# Changes to a nanobody against a Pedobacter AraC-type DNA-binding protein

The target, an AraC-type DNA-binding protein from Pedobacter: MKTEELWFKKPRLNQAGKADLENFMQENFRLNLEVKELALLTGRSLATFKRDFEKTFRTSPKRWIQQRRLEEAFIMIKEQGKRPSEVYDELGFESFSHFSFSFKQYFGTNPSNIQSSRFIPVMLNQNK

The starting nanobody, numbered sequentially along its chain: QVQLQESGGGTVQPGGSLKLSCSAAPEISGSINAMGWFRQAPGQEREFVAGIGWFSGLAYYADSVKGRFTISRDNAMNAVYLQMNSVKAEDTAVYYCAAGLRLRAGLREEDYDYWGQGTQVTVSS

Here is the predicted structure of the unmutated complex.
């Protein structure tokens, strides 16, 4: 950060000087920060952050961020009408190829297929 | 082998409320991508009720329950809940909890890897 302006959501701190992880992560998942930097912003050492994160979310920070970004991508494409090529970069994915592959693995279809379709949950008799 | 355990089912009067709970076994706790509820009334096919993105916490609902049911989750407890308010006779069904593991999680029934045994909800006057 080359300025004193804050470009992340300021965390609420508990009595031990620690931010609430759920709130902090939901407000800041788009940022391309190293796990150590996220830890510092929440008032934690790297070791404490990893331990508290696993206890809170039952997964790693990297996995959590990727999946959360994919869920946000779905909203942006389906509900807001944004193009997949606009979405991946805004959400912090390094490449469209990685985004598209991960999106398909998570949702079962390519990002372009949900933008122009009425993607809805498939009922049992429609799937078989 | 039971990977998901539902609880909270029972009999409720029309207009009443009931809260269902579902806990995922520790063996799958680190792999959950989504959880949801489905239901099956006698003589009907199983239908989607509500789902929640495990990481976003964003909920989505079948039209028939929108505004009356609320889904929520607790990542630390590997649990999902369904708060059923203003229940109707049409809500009588066996309610099934479902969990989507890893990257295959989605909005469709086939995207869920594990299913609970079901809990009966009966709405009767």
């Amino acid at each position: 950060m080359k300025t004193e302006e804050l470009w992340f959501k300021k965390p609420r701190l508990n009595q031990a000087g620690k931010a609430d992880l759920e709130n902090f992560m939901q407000e800041n998942f788009r940022l391309n920060l190293e796990v150590k930097e996220l830890a510092l912003l929440t008032g934690r050492s790297l070791a404490t952050f990893k331990r508290d994160f696993e206890k809170t979310f039952r997964t790693s920070p990297k996995r959590w961020i990727q999946q959360r970004r994919l869920e946000e991508a779905f909203i942006m494409i389906k509900e807001q009408g944004k193009r997949p090529s606009e979405v991946y970069d805004e959400l912090g994915f390094e490449s469209f190829s990685h985004f598209s592959f991960s999106f398909k693995q998570y949702f079962g279809t390519n990002p372009s297929n949900i933008q122009s379709s009425r993607f809805i949950p498939v009922m049992l008799n429609q799937n078989k | 082998q039971v990977q998901l355990q539902e609880s909270g089912g029972g009999t409720v009067q029309p207009g009443g409320s009931l809260k269902l709970s579902c806990s995922a076994a520790p063996e799958i706790s680190g792999s959950i991508n989504a959880m949801g509820w489905f239901r099956q009334a006698p003589g009907q096919e199983r239908e989607f009720v509500a789902g929640i993105g495990w990481f976003s916490g964003l909920a989505y609902y079948a039209d028939s329950v929108k505004g009356r049911f609320t889904i929520s989750r607790d990542n630390a407890m590997n649990a999902v809940y369904l708060q059923m308010n203003s229940v109707k006779a049409e809500d009588t069904a066996v309610y099934y909890c479902a969990a989507g593991l890893r990257l295959r999680a989605g909005l469709r029934e086939e995207d869920y890897d594990y299913w609970g045994q079901g809990t009966q909800v009966t709405v009767s006057s």

All structures here, and all verdicts on whether a change helps, hurts or preserves binding, come from computation rather than measurement.

1. S56D/L58S changes two CDR2 residues. Ser56 lies against the target's Arg68 and hydrogen-bonds to its Glu71, while Leu58 rests on its Ile75. Predicted binding is weaker, and the starting design stays. No reliable binding mode emerges, but plausibly aspartate repels Glu71 and serine is too small to cover Ile75.

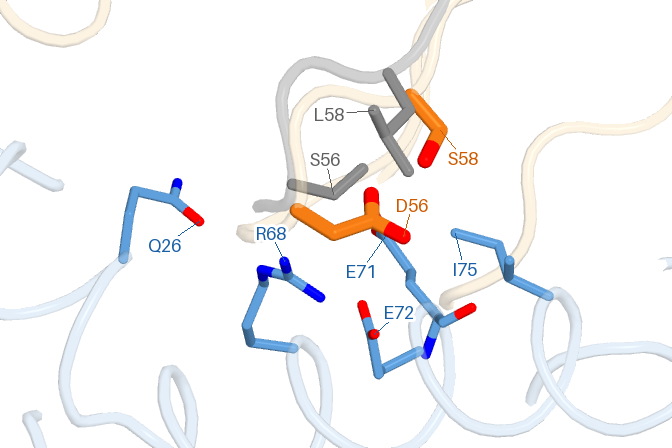
S56D/L58S laid onto the earlier pose near the target's Arg68, Glu71 and Ile75, with old side chains gray, new ones orange and target residues blue. Dashes in these pictures mark polar contacts in a single prediction; only those that persist from model to model count as bonds in the text.

2. N33V/L103Y replaces Asn33 in CDR1, which hydrogen-bonds to the target's Arg63 and Tyr106, and Leu103 in CDR3, which pairs backbones with that tyrosine. The modelled interaction is about unchanged, so neither change is kept. In a shifted pose, Val33 touches the target's Tyr106, and Tyr103 its Tyr106 and Phe107. The added packing may just offset the lost hydrogen bonds.

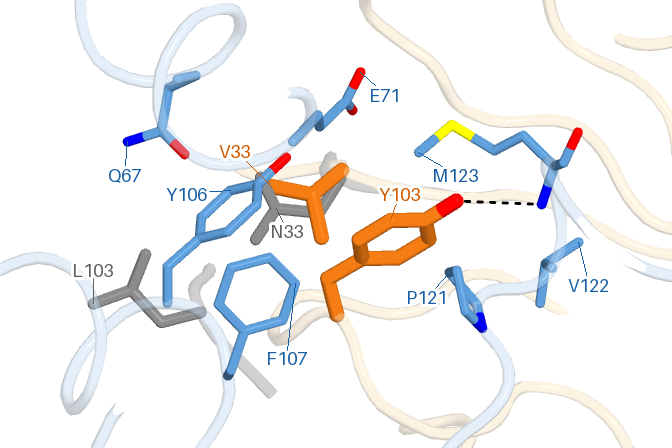
N33V/L103Y near the target's Tyr106 and Phe107, with the old binder laid onto the new pose.

3. S31T/G53M acts on Ser31 in CDR1, which makes a backbone hydrogen bond to the target's Arg63, and Gly53 in CDR2, which only grazes its Glu71. Predicted binding is much stronger, and this becomes the best design so far. The nanobody repositions, with Thr31 just brushing Arg63 and Met53 lying against the target's Glu71, Phe74 and Phe107. A flexible, nonpolar side chain filling space beside two aromatic rings is the likely gain, though the changes are not tested separately.

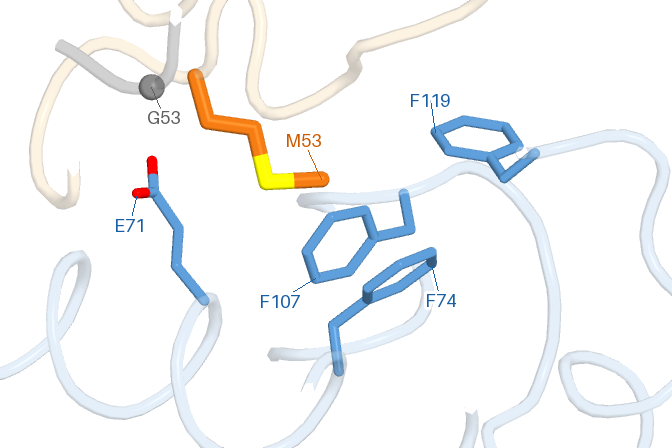
G53M with the target's Glu71, Phe74 and Phe107.

4. I32L/S56L alters Ile32 in CDR1, in slight contact with the target's Arg63, and Ser56, still engaged with its Arg68 and Glu71. The pair is expected to reduce affinity sharply and is dropped. The model cannot place the nanobody with confidence. Leucine has no hydroxyl to offer Glu71 and may crowd the site.

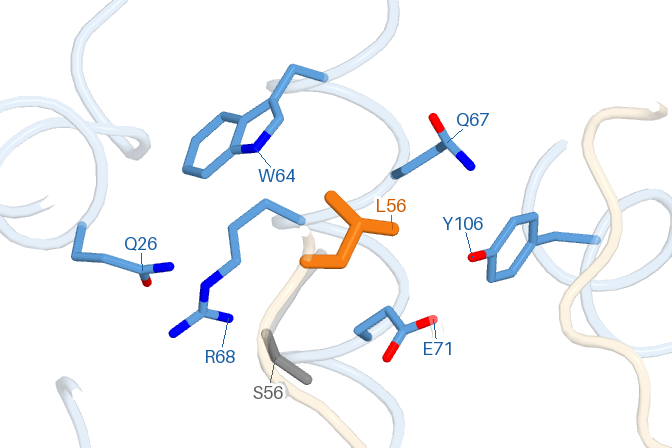
S56L with the target's Arg68 and Glu71.

5. F55N/Y60V replaces two CDR2 aromatics. Phe55 sits against the target's Trp64, Gln67, Arg68 and Glu71, and Tyr60 against its Pro121. The modelled interaction gets weaker, and design 3 stands. Asn55 hydrogen-bonds to the target's Gln67, Glu71 and Tyr106, while Val60 hardly reaches the surface. As the pose moves, the binder's Gly30 and Asn33 lose their bonds to the target's Arg63. New polar contacts apparently cannot make up for the aromatic packing.

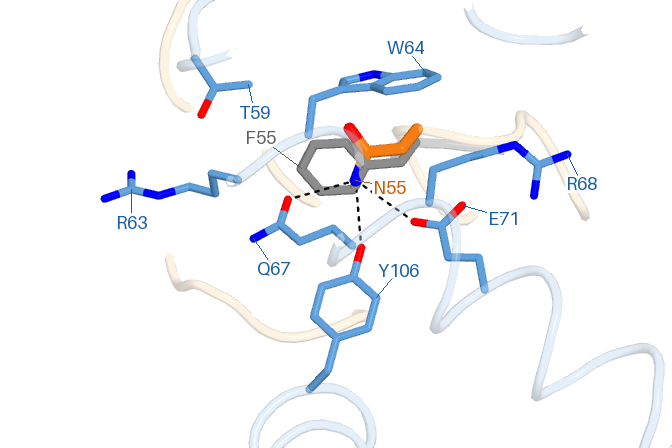
F55N with the target's Trp64, Gln67, Arg68, Glu71 and Tyr106.

6. G30T/L107K involves Gly30 in CDR1, backbone-bonded to the target's Arg63, and Leu107 in CDR3, which skims its Arg118. This is predicted to destabilize the complex greatly, so it is discarded. The pose changes, yet Thr30 keeps the backbone bond and Lys107 lightly touches the target's Leu124. These contacts do not explain so large a loss.

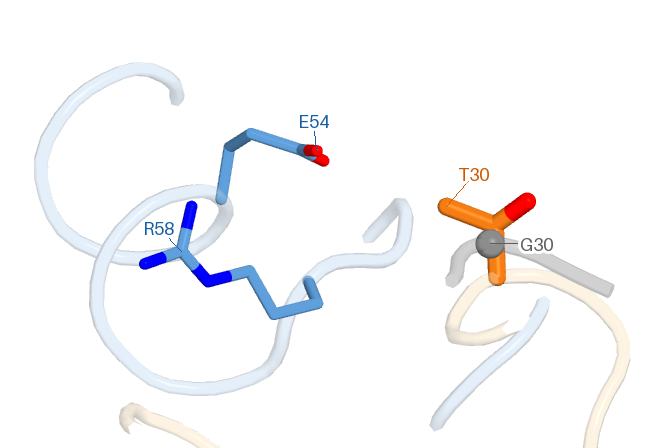
G30T near the target's Glu54 and Arg58.

7. N33W/R108E swaps Asn33, which hydrogen-bonds to the target's Arg63 and leans on its Tyr106, and Arg108 in CDR3, which has no lasting target contact. Predicted binding is weaker, leaving design 3 in place. Trp33 meets the target's Gln67, Leu70 and Tyr106 but gives up the Arg63 bond, and Glu108 stays unengaged. Design 2 lost that bond without a net cost, so the ring's bulk or the charge reversal may be responsible.

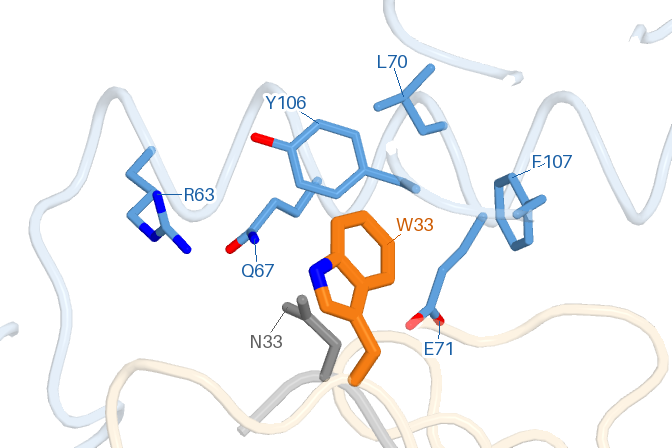
N33W with the target's Arg63, Gln67, Leu70 and Tyr106.

8. L58Y/R104V changes Leu58, on the target's Ile75, and Arg104 in CDR3, at the fringe of its Phe107 and Gly108. The pair is expected to enhance affinity, making this the best design so far. Tyr58 spans the target's Phe74, Ile75 and Glu79 and hydrogen-bonds to the glutamate, while Val104 settles on its Phe107. The pose adjusts, costing the binder's Leu103 its backbone bond to the target's Tyr106. Both changes could contribute, since tyrosine suits a nonpolar patch with an acidic rim and valine suits an aromatic face.

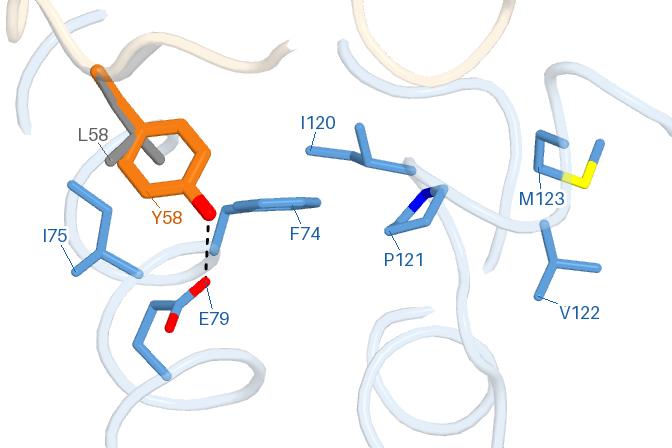
L58Y with the target's Phe74, Ile75 and Glu79.

9. M53I/L103G modifies Met53, against the target's Glu71, Phe74 and Phe107, and Leu103, now lying on its Tyr106, Phe107 and Gly108. The modelled interaction gets weaker, and design 8 is retained. In the altered pose, Ile53 contacts only Glu71, and Gly103 recovers the backbone bond to Tyr106 but has no side chain to pack. Leaving the target's aromatic rings less covered probably outweighs that bond.

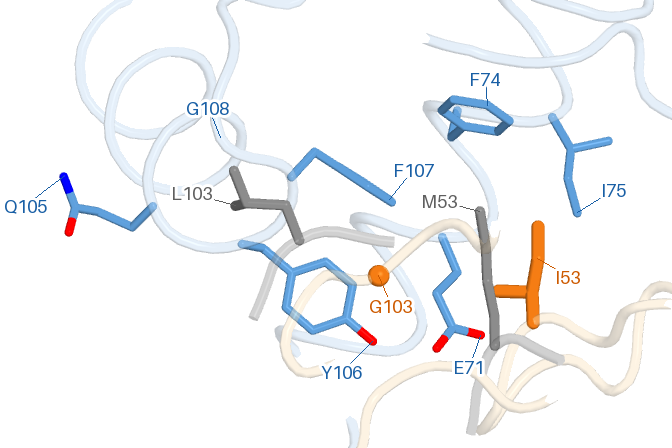
M53I/L103G with the target's Glu71, Phe74, Tyr106 and Phe107.

10. G30V/S56D revisits Gly30, with its backbone bond to the target's Arg63, and Ser56, with its bonds to the target's Glu71. Predicted binding is much weaker, and both changes are rejected. No dependable pose is found. Aspartate would again face a like charge, and valine may restrict a CDR1 backbone that needs glycine's freedom.

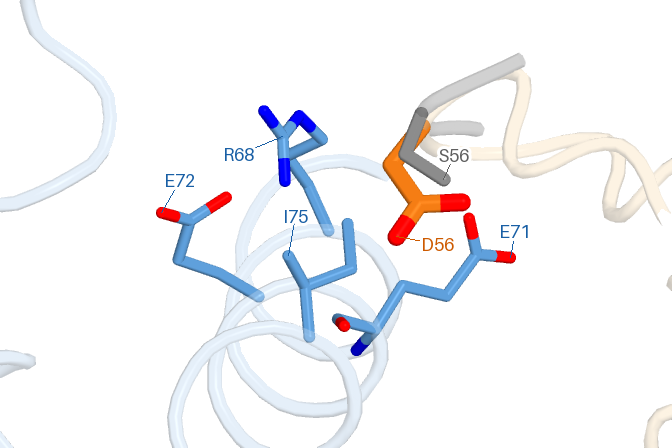
S56D laid onto the earlier pose, near the target's Arg68, Glu71 and Glu72.

11. G30Q/M53N puts amides in place of Gly30, bonded to the target's Arg63, and Met53, beside its Phe74 and Phe107. A large drop in affinity is expected, so design 8 remains. The placement of the nanobody is uncertain. Asparagine seems too short and polar for the phenylalanines, and losing the glycine may add to the cost.

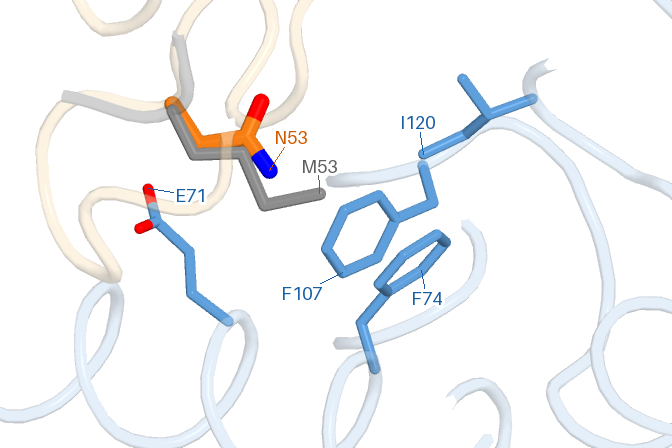
M53N laid onto the earlier pose, near the target's Glu71, Phe74 and Phe107.

12. S56D/A105W changes Ser56, at the target's Arg68 and Glu71, along with Ala105 in CDR3, which just reaches its Phe119. The complex is predicted to be strongly destabilized, and the pair is set aside. Again there is no trustworthy pose. Aspartate 56 has now accompanied losses with three different partners, which points to it and leaves the tryptophan's effect unknown.

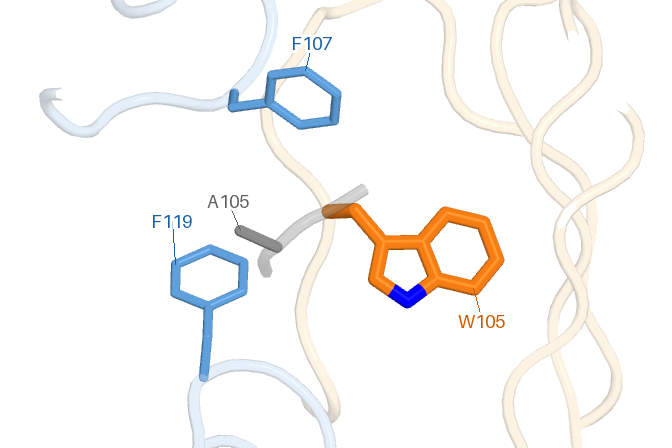
A105W laid onto the earlier pose, near the target's Phe107 and Phe119.

13. I32N/R102H replaces Ile32, marginally in contact with the target's Arg63, and Arg102 in CDR3, which has no consistent partner. The modelled interaction gets stronger, and this is now the best design so far. Asn32 hydrogen-bonds to Arg63, while His102 pairs backbones with the target's Asn125 and rests on its Lys128. With the accompanying shift, framework Asn75 gains contacts with the target's Glu22 and Phe57, and framework Asn78 with its Arg58, although the binder's Asn33 and Leu103 no longer pack against the target's Tyr106. An amide suits arginine, and removing a positive charge may ease the approach to lysine, so either change could be helping.

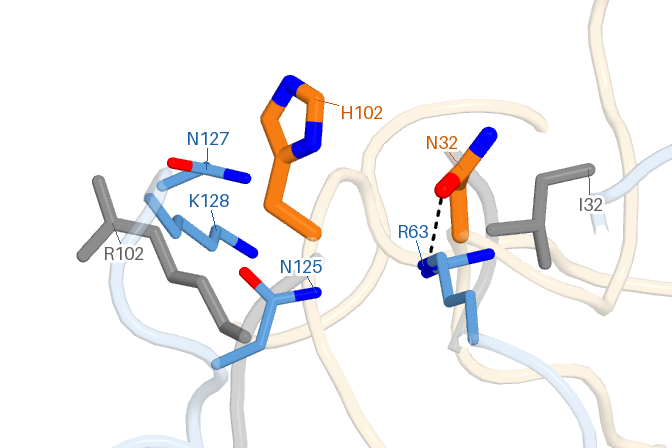
I32N/R102H with the target's Arg63, Asn125 and Lys128.

14. M53R/S56M alters Met53, on the target's Phe74 and Phe107, and Ser56, hydrogen-bonded to its Glu71. Predicted binding falls steeply, and design 13 is kept. The model settles on no convincing arrangement. Arginine would bring a charge into a largely nonpolar site, and methionine cannot stand in for the serine hydroxyl.

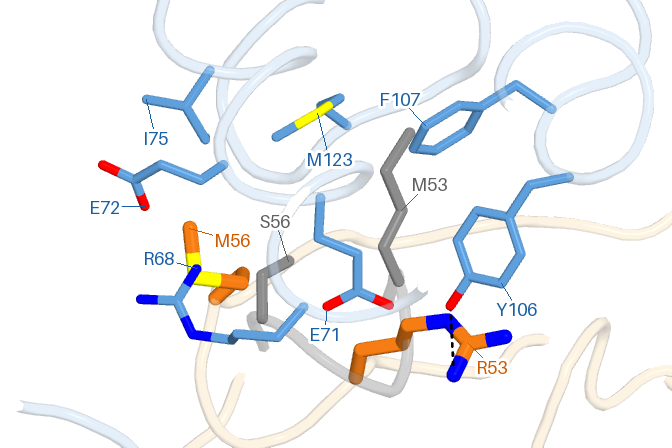
M53R/S56M with the target's Arg68, Glu71 and Phe107.

15. M53V/Y58L shortens Met53 and reverts Tyr58. Both touch the target's Phe74, and the tyrosine also engages its Ile75 and Glu79. Affinity is expected to be far lower, so neither change is carried forward. The pose is unresolved, but valine probably falls short of the phenylalanines, and leucine cannot hydrogen-bond to Glu79 as tyrosine does.

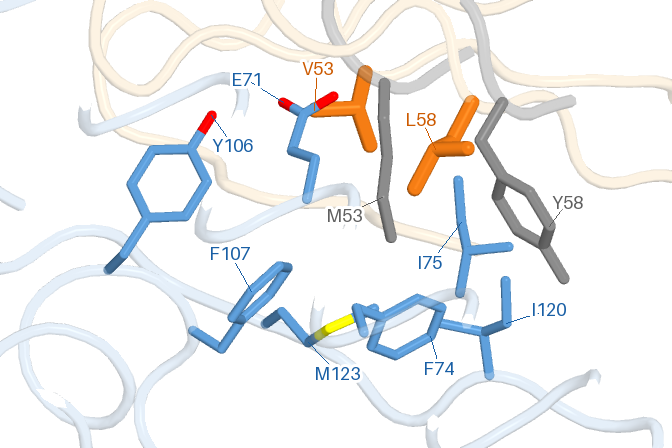
M53V/Y58L laid onto the earlier pose, near the target's Phe74, Ile75 and Phe107.

16. M53G/D111P removes the Met53 side chain from the target's Glu71, Phe74 and Phe107, and replaces Asp111 in CDR3, which grazes its Lys128. The modelled interaction gets much weaker, and the changes are dropped. Gly53 only brushes Glu71, and Pro111 makes no stable contact. The shifted nanobody gains contacts through Trp54 and Ala76, but its Asn75, Val104 and Leu107 lose their holds on the target's Glu22, Tyr106 and Ile120, respectively. This mirrors design 3 and supports a central role for Met53, though proline could also distort CDR3.

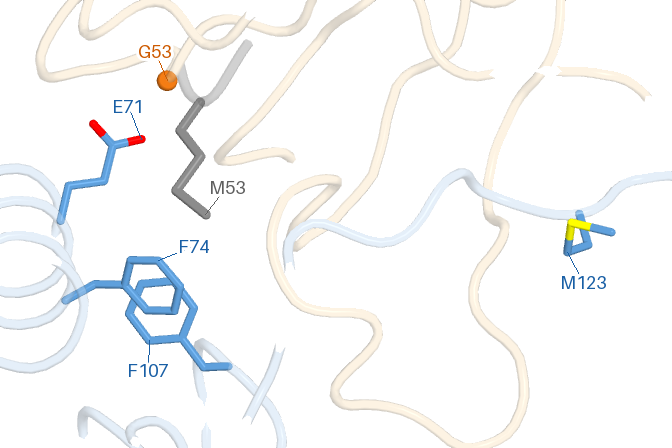
M53G with the target's Glu71, Phe74 and Phe107.

Design 13 is the best overall. It carries S31T/I32N/G53M/L58Y/R102H/R104V and has a confidently modelled interface, with predicted binding much stronger than at the start.

Its sequence: QVQLQESGGGTVQPGGSLKLSCSAAPEISGTNNAMGWFRQAPGQEREFVAGIMWFSGYAYYADSVKGRFTISRDNAMNAVYLQMNSVKAEDTAVYYCAAGLHLVAGLREEDYDYWGQGTQVTVSS

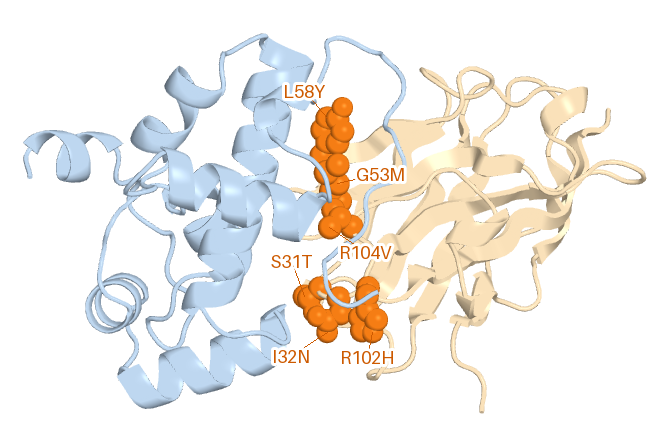
The final complex, with the target pale blue, the nanobody pale orange and side chains that differ from the start as orange spheres.

The predictions favor a binder anchored by CDR2, though paired changes make each residue's role an inference. Position 53 wants a long, unbranched, nonpolar side chain such as methionine to reach the target's Phe74 and Phe107. Position 55 wants an aromatic ring against the target's Trp64, Gln67 and Arg68. Position 56 needs serine's small hydroxyl for the target's Glu71, and position 58 suits a tyrosine that covers the target's Phe74 and Ile75 while bonding to its Glu79.

Around this core, the models favor Thr31 and Asn32 hydrogen-bonding to the target's Arg63, a compact nonpolar Val104 on its Tyr106 and Phe107, and His102 along its C-terminal tail. The framework contributes too, including a salt bridge from Arg73 to the target's Glu22.

The predictions argue against acidic or bulky residues at binder position 56 and short, branched or charged ones at 53. Replacing Gly30 also looks risky, as does trading the packing of Phe55 for extra hydrogen bonds.